# Mutating a minibinder against an ArsR family transcriptional regulator

The target is an ArsR family transcriptional regulator from the Terrabacteria group, possibly a single domain of it: MQGGRAVKPIELPSKTDERLVAMLRAVANPVRYRILQILADRGECQCGPLGADLPIAQSTLSQHLKVLREAGLIKGTVSGPAVCYCRDEEAIDWLKRAIQSL

The starting binder has 81 residues: MTAAAFRALSPEQRRRRIRILVLLGRQVDRRYEEARRRSPGGLSPDEREDLRGGYLLAVALAAPISPDKARYVAFRARELS

Predicted starting complex, target first:
């Protein structure tokens, strides 16, 4: 927002709209929805293999995790040789509220 | 949401929903074209399921806004079944 002006051009996508669309697309897949459910059920970060709960190839799982991370729905941290994935709880709460307002 | 409920929204709310639909549609169409390029002999089951999810979400958003758009994205979702 520029100082002294209150009006923005119509049709420019906002960062909020882009965030919502990215998150909606990321959850619109059965495998990615299931990943989010697994992380929610554990109530903590998952540092072990998610593949035990999902009948998919490791390369496919990695692609889904990348989509979720890039959309901001999960966080991944590297701890030595392991990667731990956690739900981003602020992002999940934000998405739930955004969906309710649609 | 029904078409009547959409028409009852404020002009700003209606513009936001249209903007969200346009953004989603562009993203899913781009991914569809990218998948077609990667798989010239046909989309894999995983690619079809991923794209279908995006188009079904687009149907839900389009239905109260534009019946023509909703029919287009629903047709695409059925093709990906």
């Amino acid at each position: 927002m520029q100082g002294g002006r209150a009006v923005k051009p119509i049709e420019l996508p906002s960062k909020t709209d882009e965030r919502l669309v990215a998150m909606l697309r990321a959850v619109a897949n059965p495998v990615r929805y299931r990943i989010l459910q697994i992380l929610a059920d554990r109530g903590e970060c998952q540092c072990g293999p998610l593949g035990a709960d999902l009948p998919i190839a490791q390369s496919t799982l990695s692609q889904h995790l990348k989509v979720l991370r890039e959309a901001g729905l999960i966080k991944g941290t590297v701890s030595g040789p392991a990667v731990c994935y956690c739900r981003d709880e602020e992002a999940i709460d934000w998405l739930k509220r955004a969906i309710q307002s649609l | 949401m029904t078409a009547a409920a959409f028409r009852a929204l404020s002009p700003e709310q209606r513009r936001r929903r249209i903007r969200i639909l346009v953004l989603l549609g562009r993203q899913v169409d781009r991914r569809y074209e990218e998948a077609r390029r990667r798989s010239p002999g046909g989309l894999s089951p995983d690619e079809r399921e991923d794209l279908r999810g995006g188009y079904l979400l687009a149907v839900a958003l389009a239905a109260p806004i534009s019946p023509d758009k909703a029919r287009y994205v629903a047709f695409r979702a059925r093709e990906l079944s």

The site combines a hydrophobic surface, including target L20, V21, L24 and A28, with charged residues such as target D17, R25 and R32. Binder helix 2 lays I20, L23 and L24 around target V21, pairs R16 and R19 with target D17, and brings Q27 and R31 up to target R25. From binder helix 3, D50 forms salt bridges with target R25 and R32, E49 rests on target P30, and L57 covers target L24 and A28.

All structures and binding outcomes here come from a predictive model, and none has been measured. Each variant is made from the running best and compared with it. Residues belong to the binder unless marked as the target's.

## 1. V22→N

With V22→N, the binder is predicted to bind more tightly. The valine on helix 2 has no lasting contact with the target, whereas asparagine hydrogen bonds to the backbone of target V7, and binder L23 gains contact with target E18. An amide can pair with exposed backbone in a way valine cannot, which may explain the gain. N22 is carried forward.

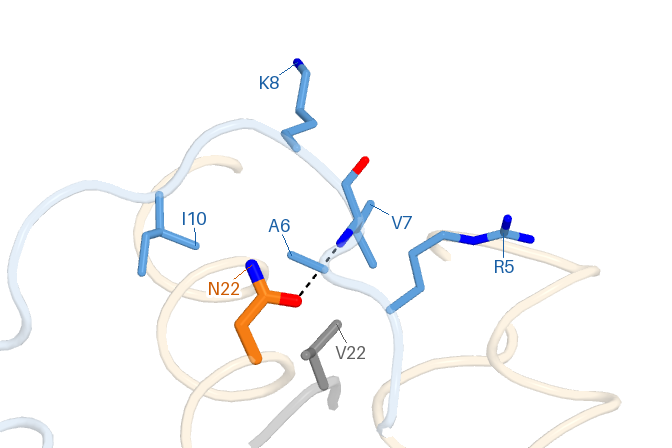
V22→N near target V7, K8 and I10, with the old side chain in gray, the new one in orange and target residues in blue. Each close-up shows one of several predicted models, with close polar atoms joined by dashes; the discussion ignores those that don't recur across predictions.

## 2. R19→W

R19→W is computed to be strongly unfavorable and is discarded. The arginine on helix 2 lies against target E11 and forms salt bridges with target E11 and D17. With tryptophan, the model cannot place the binder reliably. This acidic patch probably suits a flexible, positive side chain much better than a bulky neutral ring.

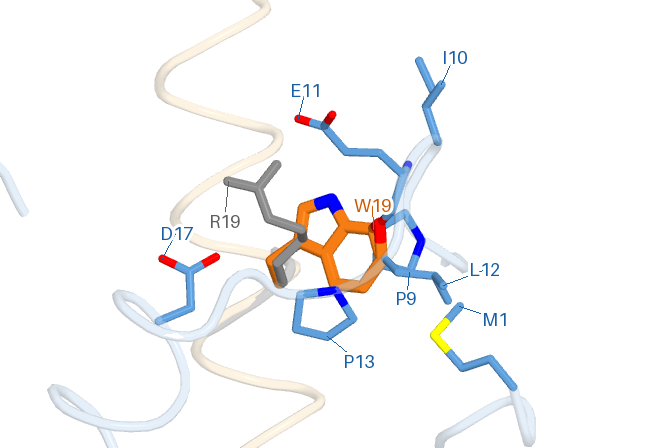
R19→W with target E11, P13 and D17.

## 3. L57→Y

L57→Y makes the design far less likely to bind, by the model. Leucine on helix 3 sits against target L24 and A28, and the tyrosine variant has no dependable binding mode. A longer, rigid side chain with a polar tip may fit poorly on this hydrophobic patch. L57 stays.

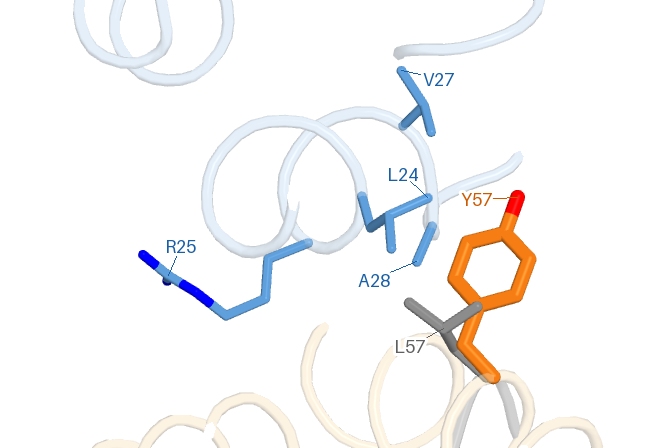
L57→Y beside target L24, V27 and A28.

## 4. E33→S

Predicted binding is essentially unchanged by E33→S. Neither side chain keeps in touch with the target from this helix 2 position, so removing the charge appears to matter little. The mutation is not kept.

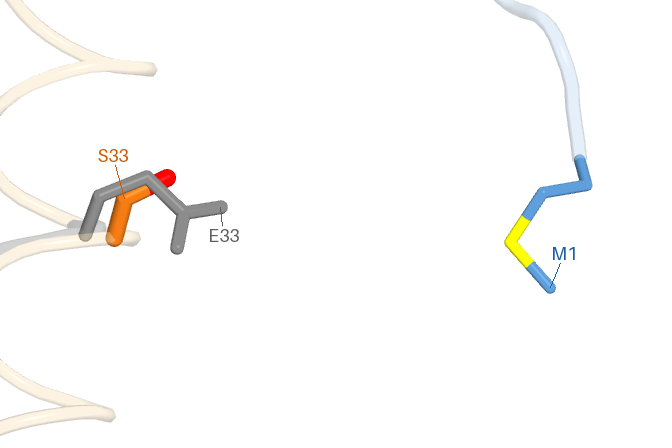
E33→S, shown with target M1.

## 5. R31→W

The modelled interface deteriorates sharply with R31→W, which is dropped. Arginine on helix 2 lies against target R25, placing like charges close together. Tryptophan keeps the contact and removes the repulsion, which looks helpful on paper, so the contacts do not explain the loss.

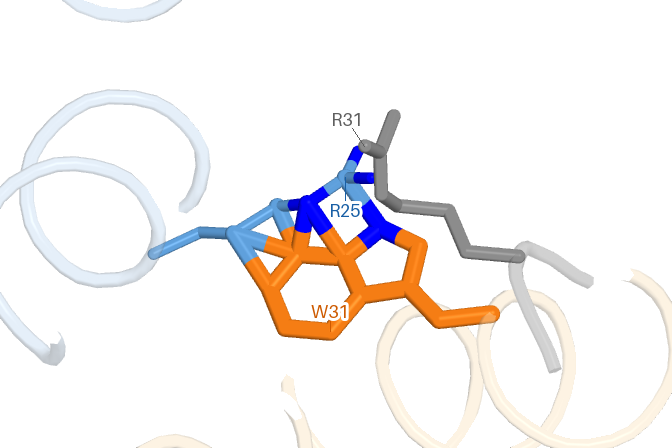
R31→W next to target R25.

## 6. E33→Y

E33→Y is computed to be about neutral. Like glutamate, tyrosine finds no steady partner on the target. A hydrogen bond appears between binder D50 and target N29, without an evident overall benefit. Position 33 seems to accept both small and large side chains, and E33 remains.

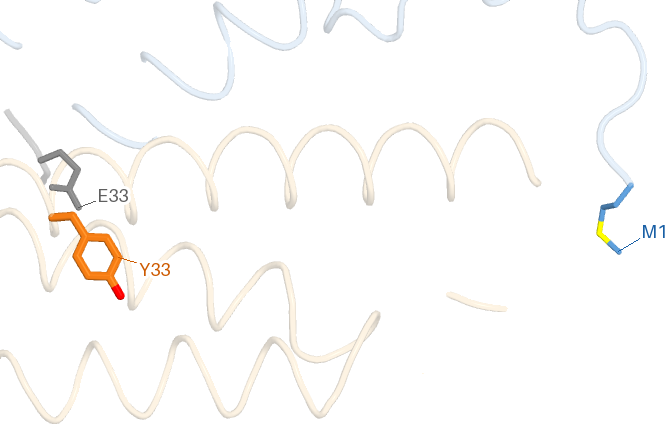
E33→Y, shown with target M1.

## 7. N22→V + Q27→R

The modelled interaction gets weaker with N22→V + Q27→R. Valine gives up the hydrogen bond to the backbone of target V7. Further along helix 2, Q27 only grazes target V21 and R25, while arginine settles against target V21, A22 and R25. Binder E49 also loses contact with target P30.

Undoing the favorable mutation of variant 1 could be enough to explain this, though another positive charge near target R25 may contribute. Neither mutation is kept.

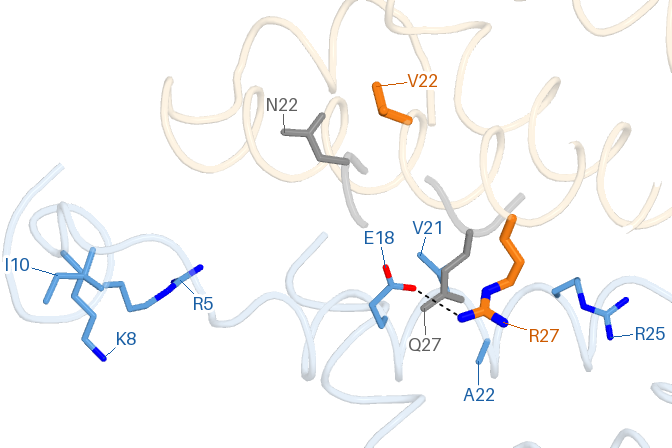
N22→V + Q27→R with target residues including K8, V21, A22 and R25.

## 8. L24→V + G53→W

The L24→V + G53→W variant is predicted to bind more weakly and is set aside. On helix 2, valine still touches target V21 as leucine does. On helix 3, glycine just brushes target A28, whereas tryptophan leans on target N29 and P30.

The binder shifts, gaining a hydrogen bond from D50 to target N29 but losing the contacts of L23 with target E18 and E49 with target P30. The large ring may be displacing it, although the two mutations are not separated here.

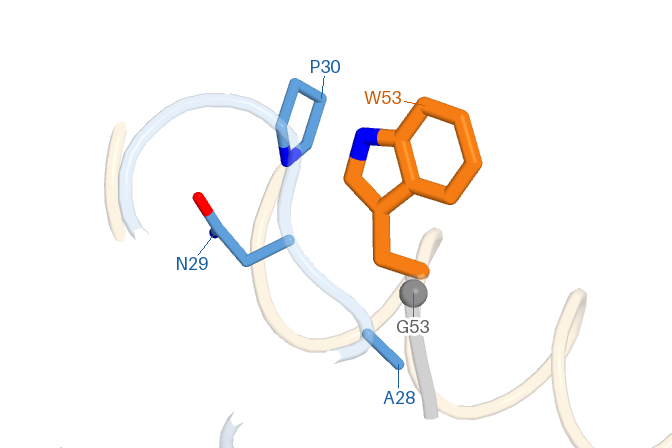
G53→W beside target A28, N29 and P30.

## 9. E49→L + V73→Y

The modelled interface improves with E49→L + V73→Y, and both mutations enter the running best. Leucine on helix 3 rests on target P30 just as glutamate does, and position 73 on helix 4 has no stable target contact before or after. Binder D50 gains a hydrogen bond to target N29, while D46 loses one to target T60. Leucine is a reasonable partner for a proline ring, but this variant cannot assign the gain to either mutation.

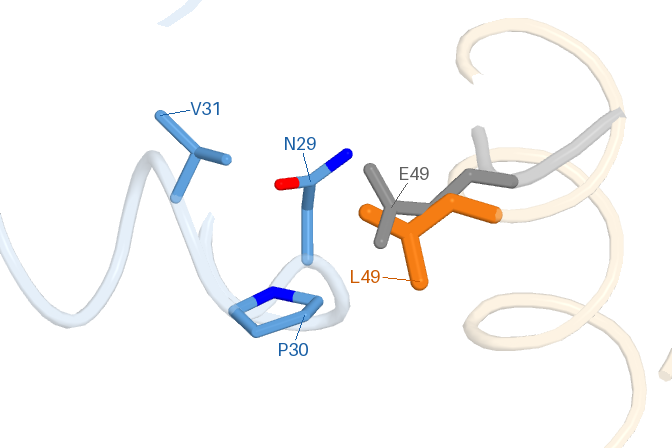
E49→L with target N29, P30 and V31.

## 10. N22→V + D50→I

N22→V + D50→I is computed to be highly unfavorable, and neither mutation is retained. In the running best, N22 no longer holds a steady contact, while D50 bridges target R25 and R32 and hydrogen bonds to target N29. The double mutant has no trustworthy placement. Isoleucine can make none of those polar interactions, so it is the likelier cause, though it is not tested alone.

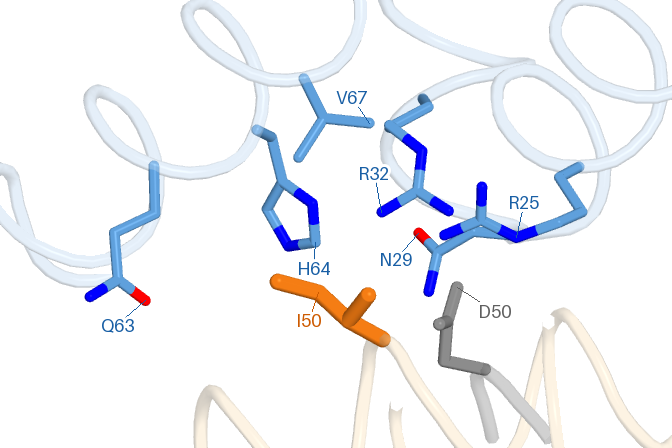
D50→I among target R25, N29 and R32.

## 11. G53→I

By the model, G53→I leaves the design much less likely to bind. Glycine makes only glancing contact with target A28, and with isoleucine no convincing complex forms. Helix 3 may pass too close to the target here for a side chain that branches beside the backbone. G53 stays.

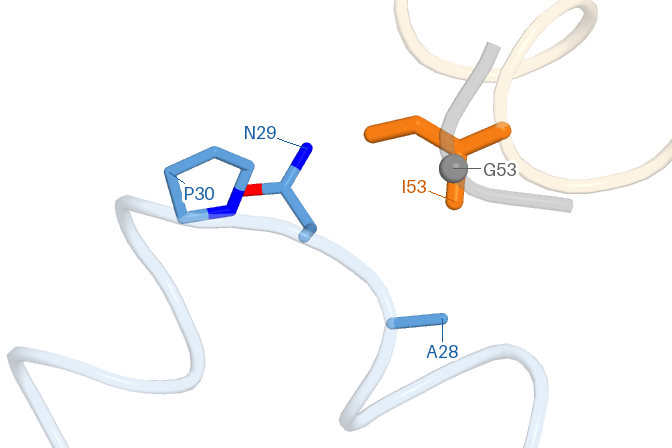
G53→I near target A28, N29 and P30.

## 12. G53→P

G53→P is also computed to be very unfavorable, so glycine is retained. Its light touch on target A28 gives way to a complex the model cannot settle. Proline adds bulk near the backbone and lacks the amide hydrogen a helix needs, so either crowding or distortion of helix 3 could be responsible.

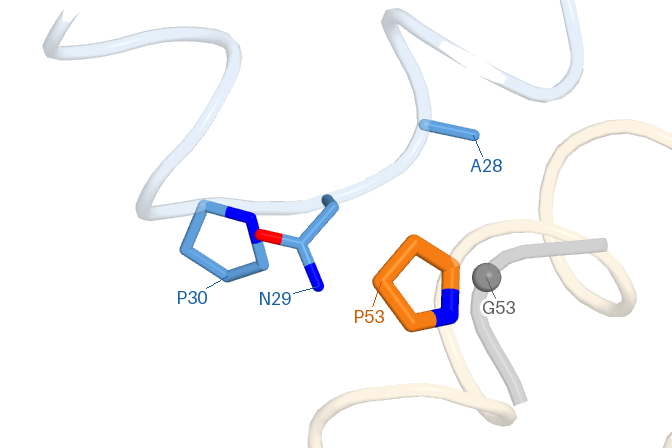
G53→P near target A28, N29 and P30.

## 13. N22→H

The modelled interaction holds about level with N22→H. Neither residue engages the target consistently in this background, though binder D46 regains its hydrogen bond to target T60. The backbone hydrogen bond seen in variant 1 thus looks like a dispensable feature. The running best keeps N22.

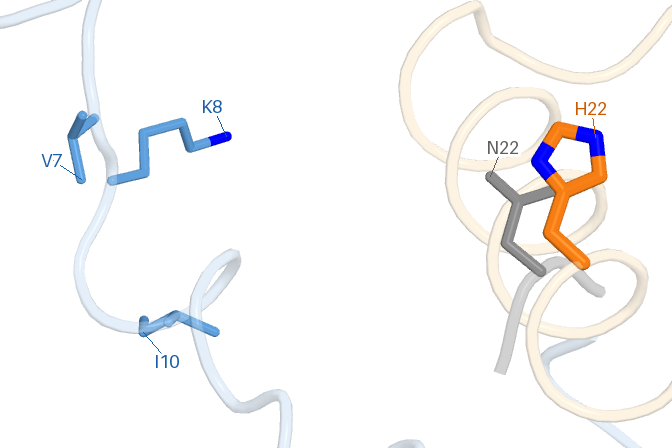
N22→H with target V7, K8 and I10.

## 14. L23→R

With L23→R, the binder is predicted to bind far more weakly. Leucine on helix 2 nestles among target P13, D17, E18 and V21. Arginine still touches target D17 and V21 and forms a salt bridge with target E18, but it leaves target P13, and binder L24 comes away from target V21. A long, charged side chain probably disturbs the local packing by more than the salt bridge repays. L23 is kept.

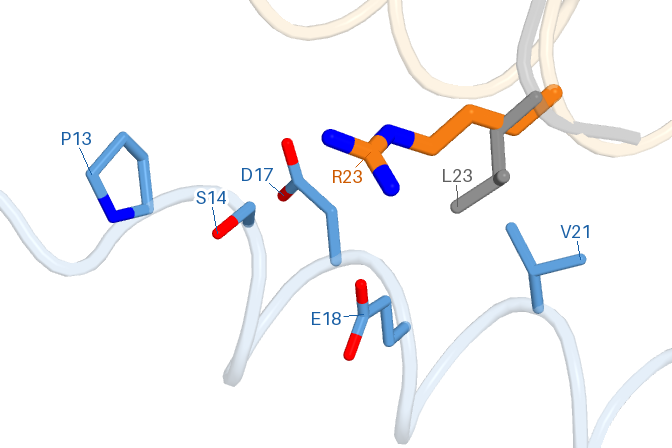
L23→R among target P13, D17, E18 and V21.

## 15. L57→S

L57→S weakens the modelled interaction and is not kept. Where leucine covers target L24 and A28, serine scarcely reaches target A28. Together with the tyrosine result, this suggests that a medium-sized hydrophobic residue fits best, with the small substitute costing less than the large one.

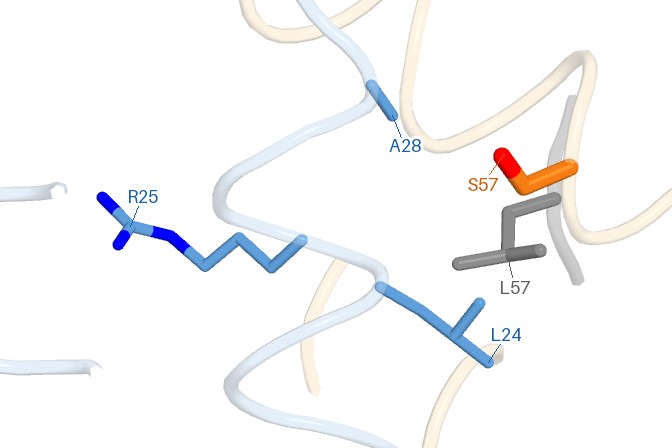
L57→S beside target L24, R25 and A28.

## 16. L49→E

L49→E makes little difference to predicted binding, and L49 stays. Both side chains lie on target P30, and with glutamate, binder L24 and Q27 pick up contact with target R25. Since this undoes half of variant 9 at no clear cost, Y73 may matter more to that gain, though no direct contact explains how.

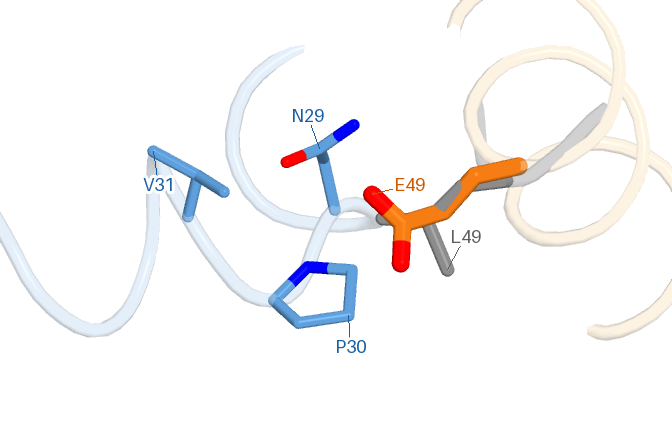
L49→E with target N29, P30 and V31.

## 17. R31→E

The modelled interaction gets stronger with R31→E, which joins the running best. Arginine puts a positive charge beside target R25, and glutamate turns that repulsion into a salt bridge. Target R25 also gains packing from binder L24 and a backbone hydrogen bond with binder D50. Given how poorly tryptophan fares, the benefit probably comes from supplying a complementary charge, beyond simply removing arginine.

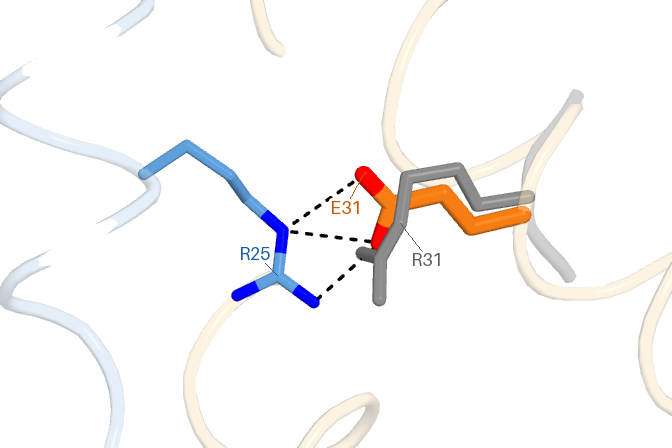
R31→E next to target R25.

## 18. R15→H + I20→T

R15→H + I20→T is computed to be roughly neutral and is not carried forward. Both positions are on helix 2. Histidine reduces the salt bridge with target E11 to a faint contact. Isoleucine sits against target D17, L20 and V21, while threonine only skims target L20, V21, L24 and L102. Binder R16 also loses its salt bridge to target D17. The contacts do not explain why these losses cost so little.

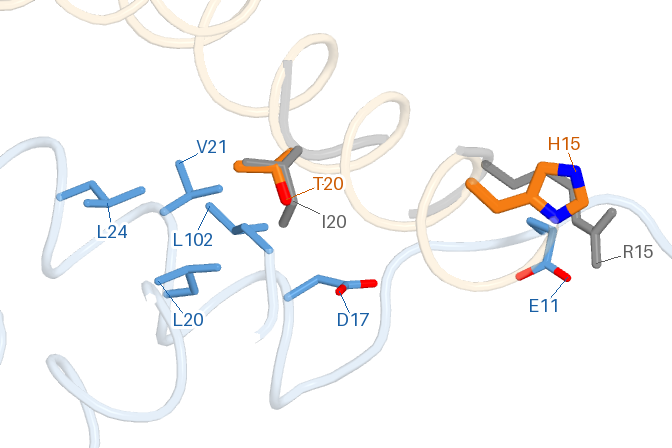
R15→H + I20→T with target E11, D17, L20, V21, L24 and L102.

## 19. L23→A

Predicted binding stays about the same with L23→A, so the running best stands. Leucine contacts target P13, D17 and V21, whereas alanine hardly reaches target V21, and binder R15 loses its salt bridge to target E11. This tolerance suggests that the trouble with L23→R lies in arginine's charge or length more than in the loss of leucine.

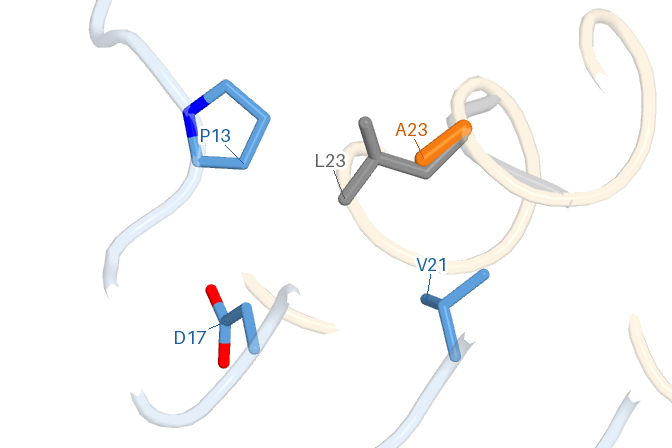
L23→A beside target P13, D17 and V21.

## The final design and what the target wants

The best design overall carries V22→N + R31→E + E49→L + V73→Y. It is predicted to bind far more tightly than the start, and the model is confident in its interface.

Final sequence: MTAAAFRALSPEQRRRRIRILNLLGRQVDREYEEARRRSPGGLSPDERLDLRGGYLLAVALAAPISPDKARYYAFRARELS

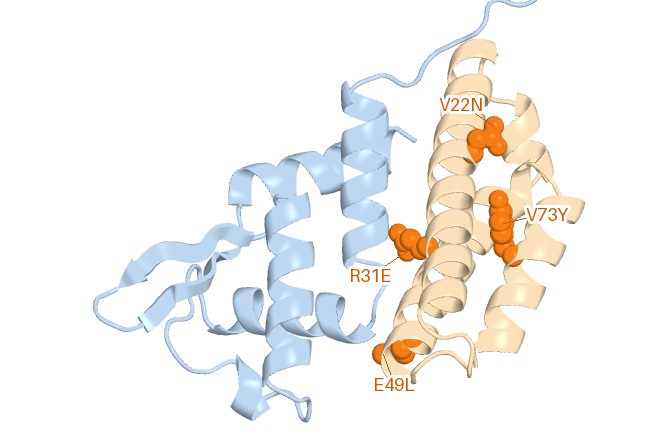
The final complex, with the target in pale blue, the binder in pale orange and side chains that differ from the start as orange spheres.

The predictions favor a binder that matches both charged regions of the site. That means arginine at position 19 facing target E11 and D17, glutamate at 31 facing target R25, and aspartate at 50 engaging target R25, N29 and R32. For the hydrophobic surface, they favor leucine at 57 against target L24 and A28, with glycine nearby at 53.

Binder I20, L23 and L24 surround target V21, although smaller residues are tolerated at 20 and 23. The salt bridges of R15 and R16 appear dispensable, position 33 is permissive, and 49 takes leucine or glutamate. N22 and Y73 arrive with predicted gains but have no steady target contact in the final complex.

The model disfavors tryptophan at 19 or 31, arginine at 23, isoleucine or proline at 53, tyrosine or serine at 57, and probably a hydrophobic residue at 50. Overall, the predictions favor complementary charges around a compact, nonpolar contact surface.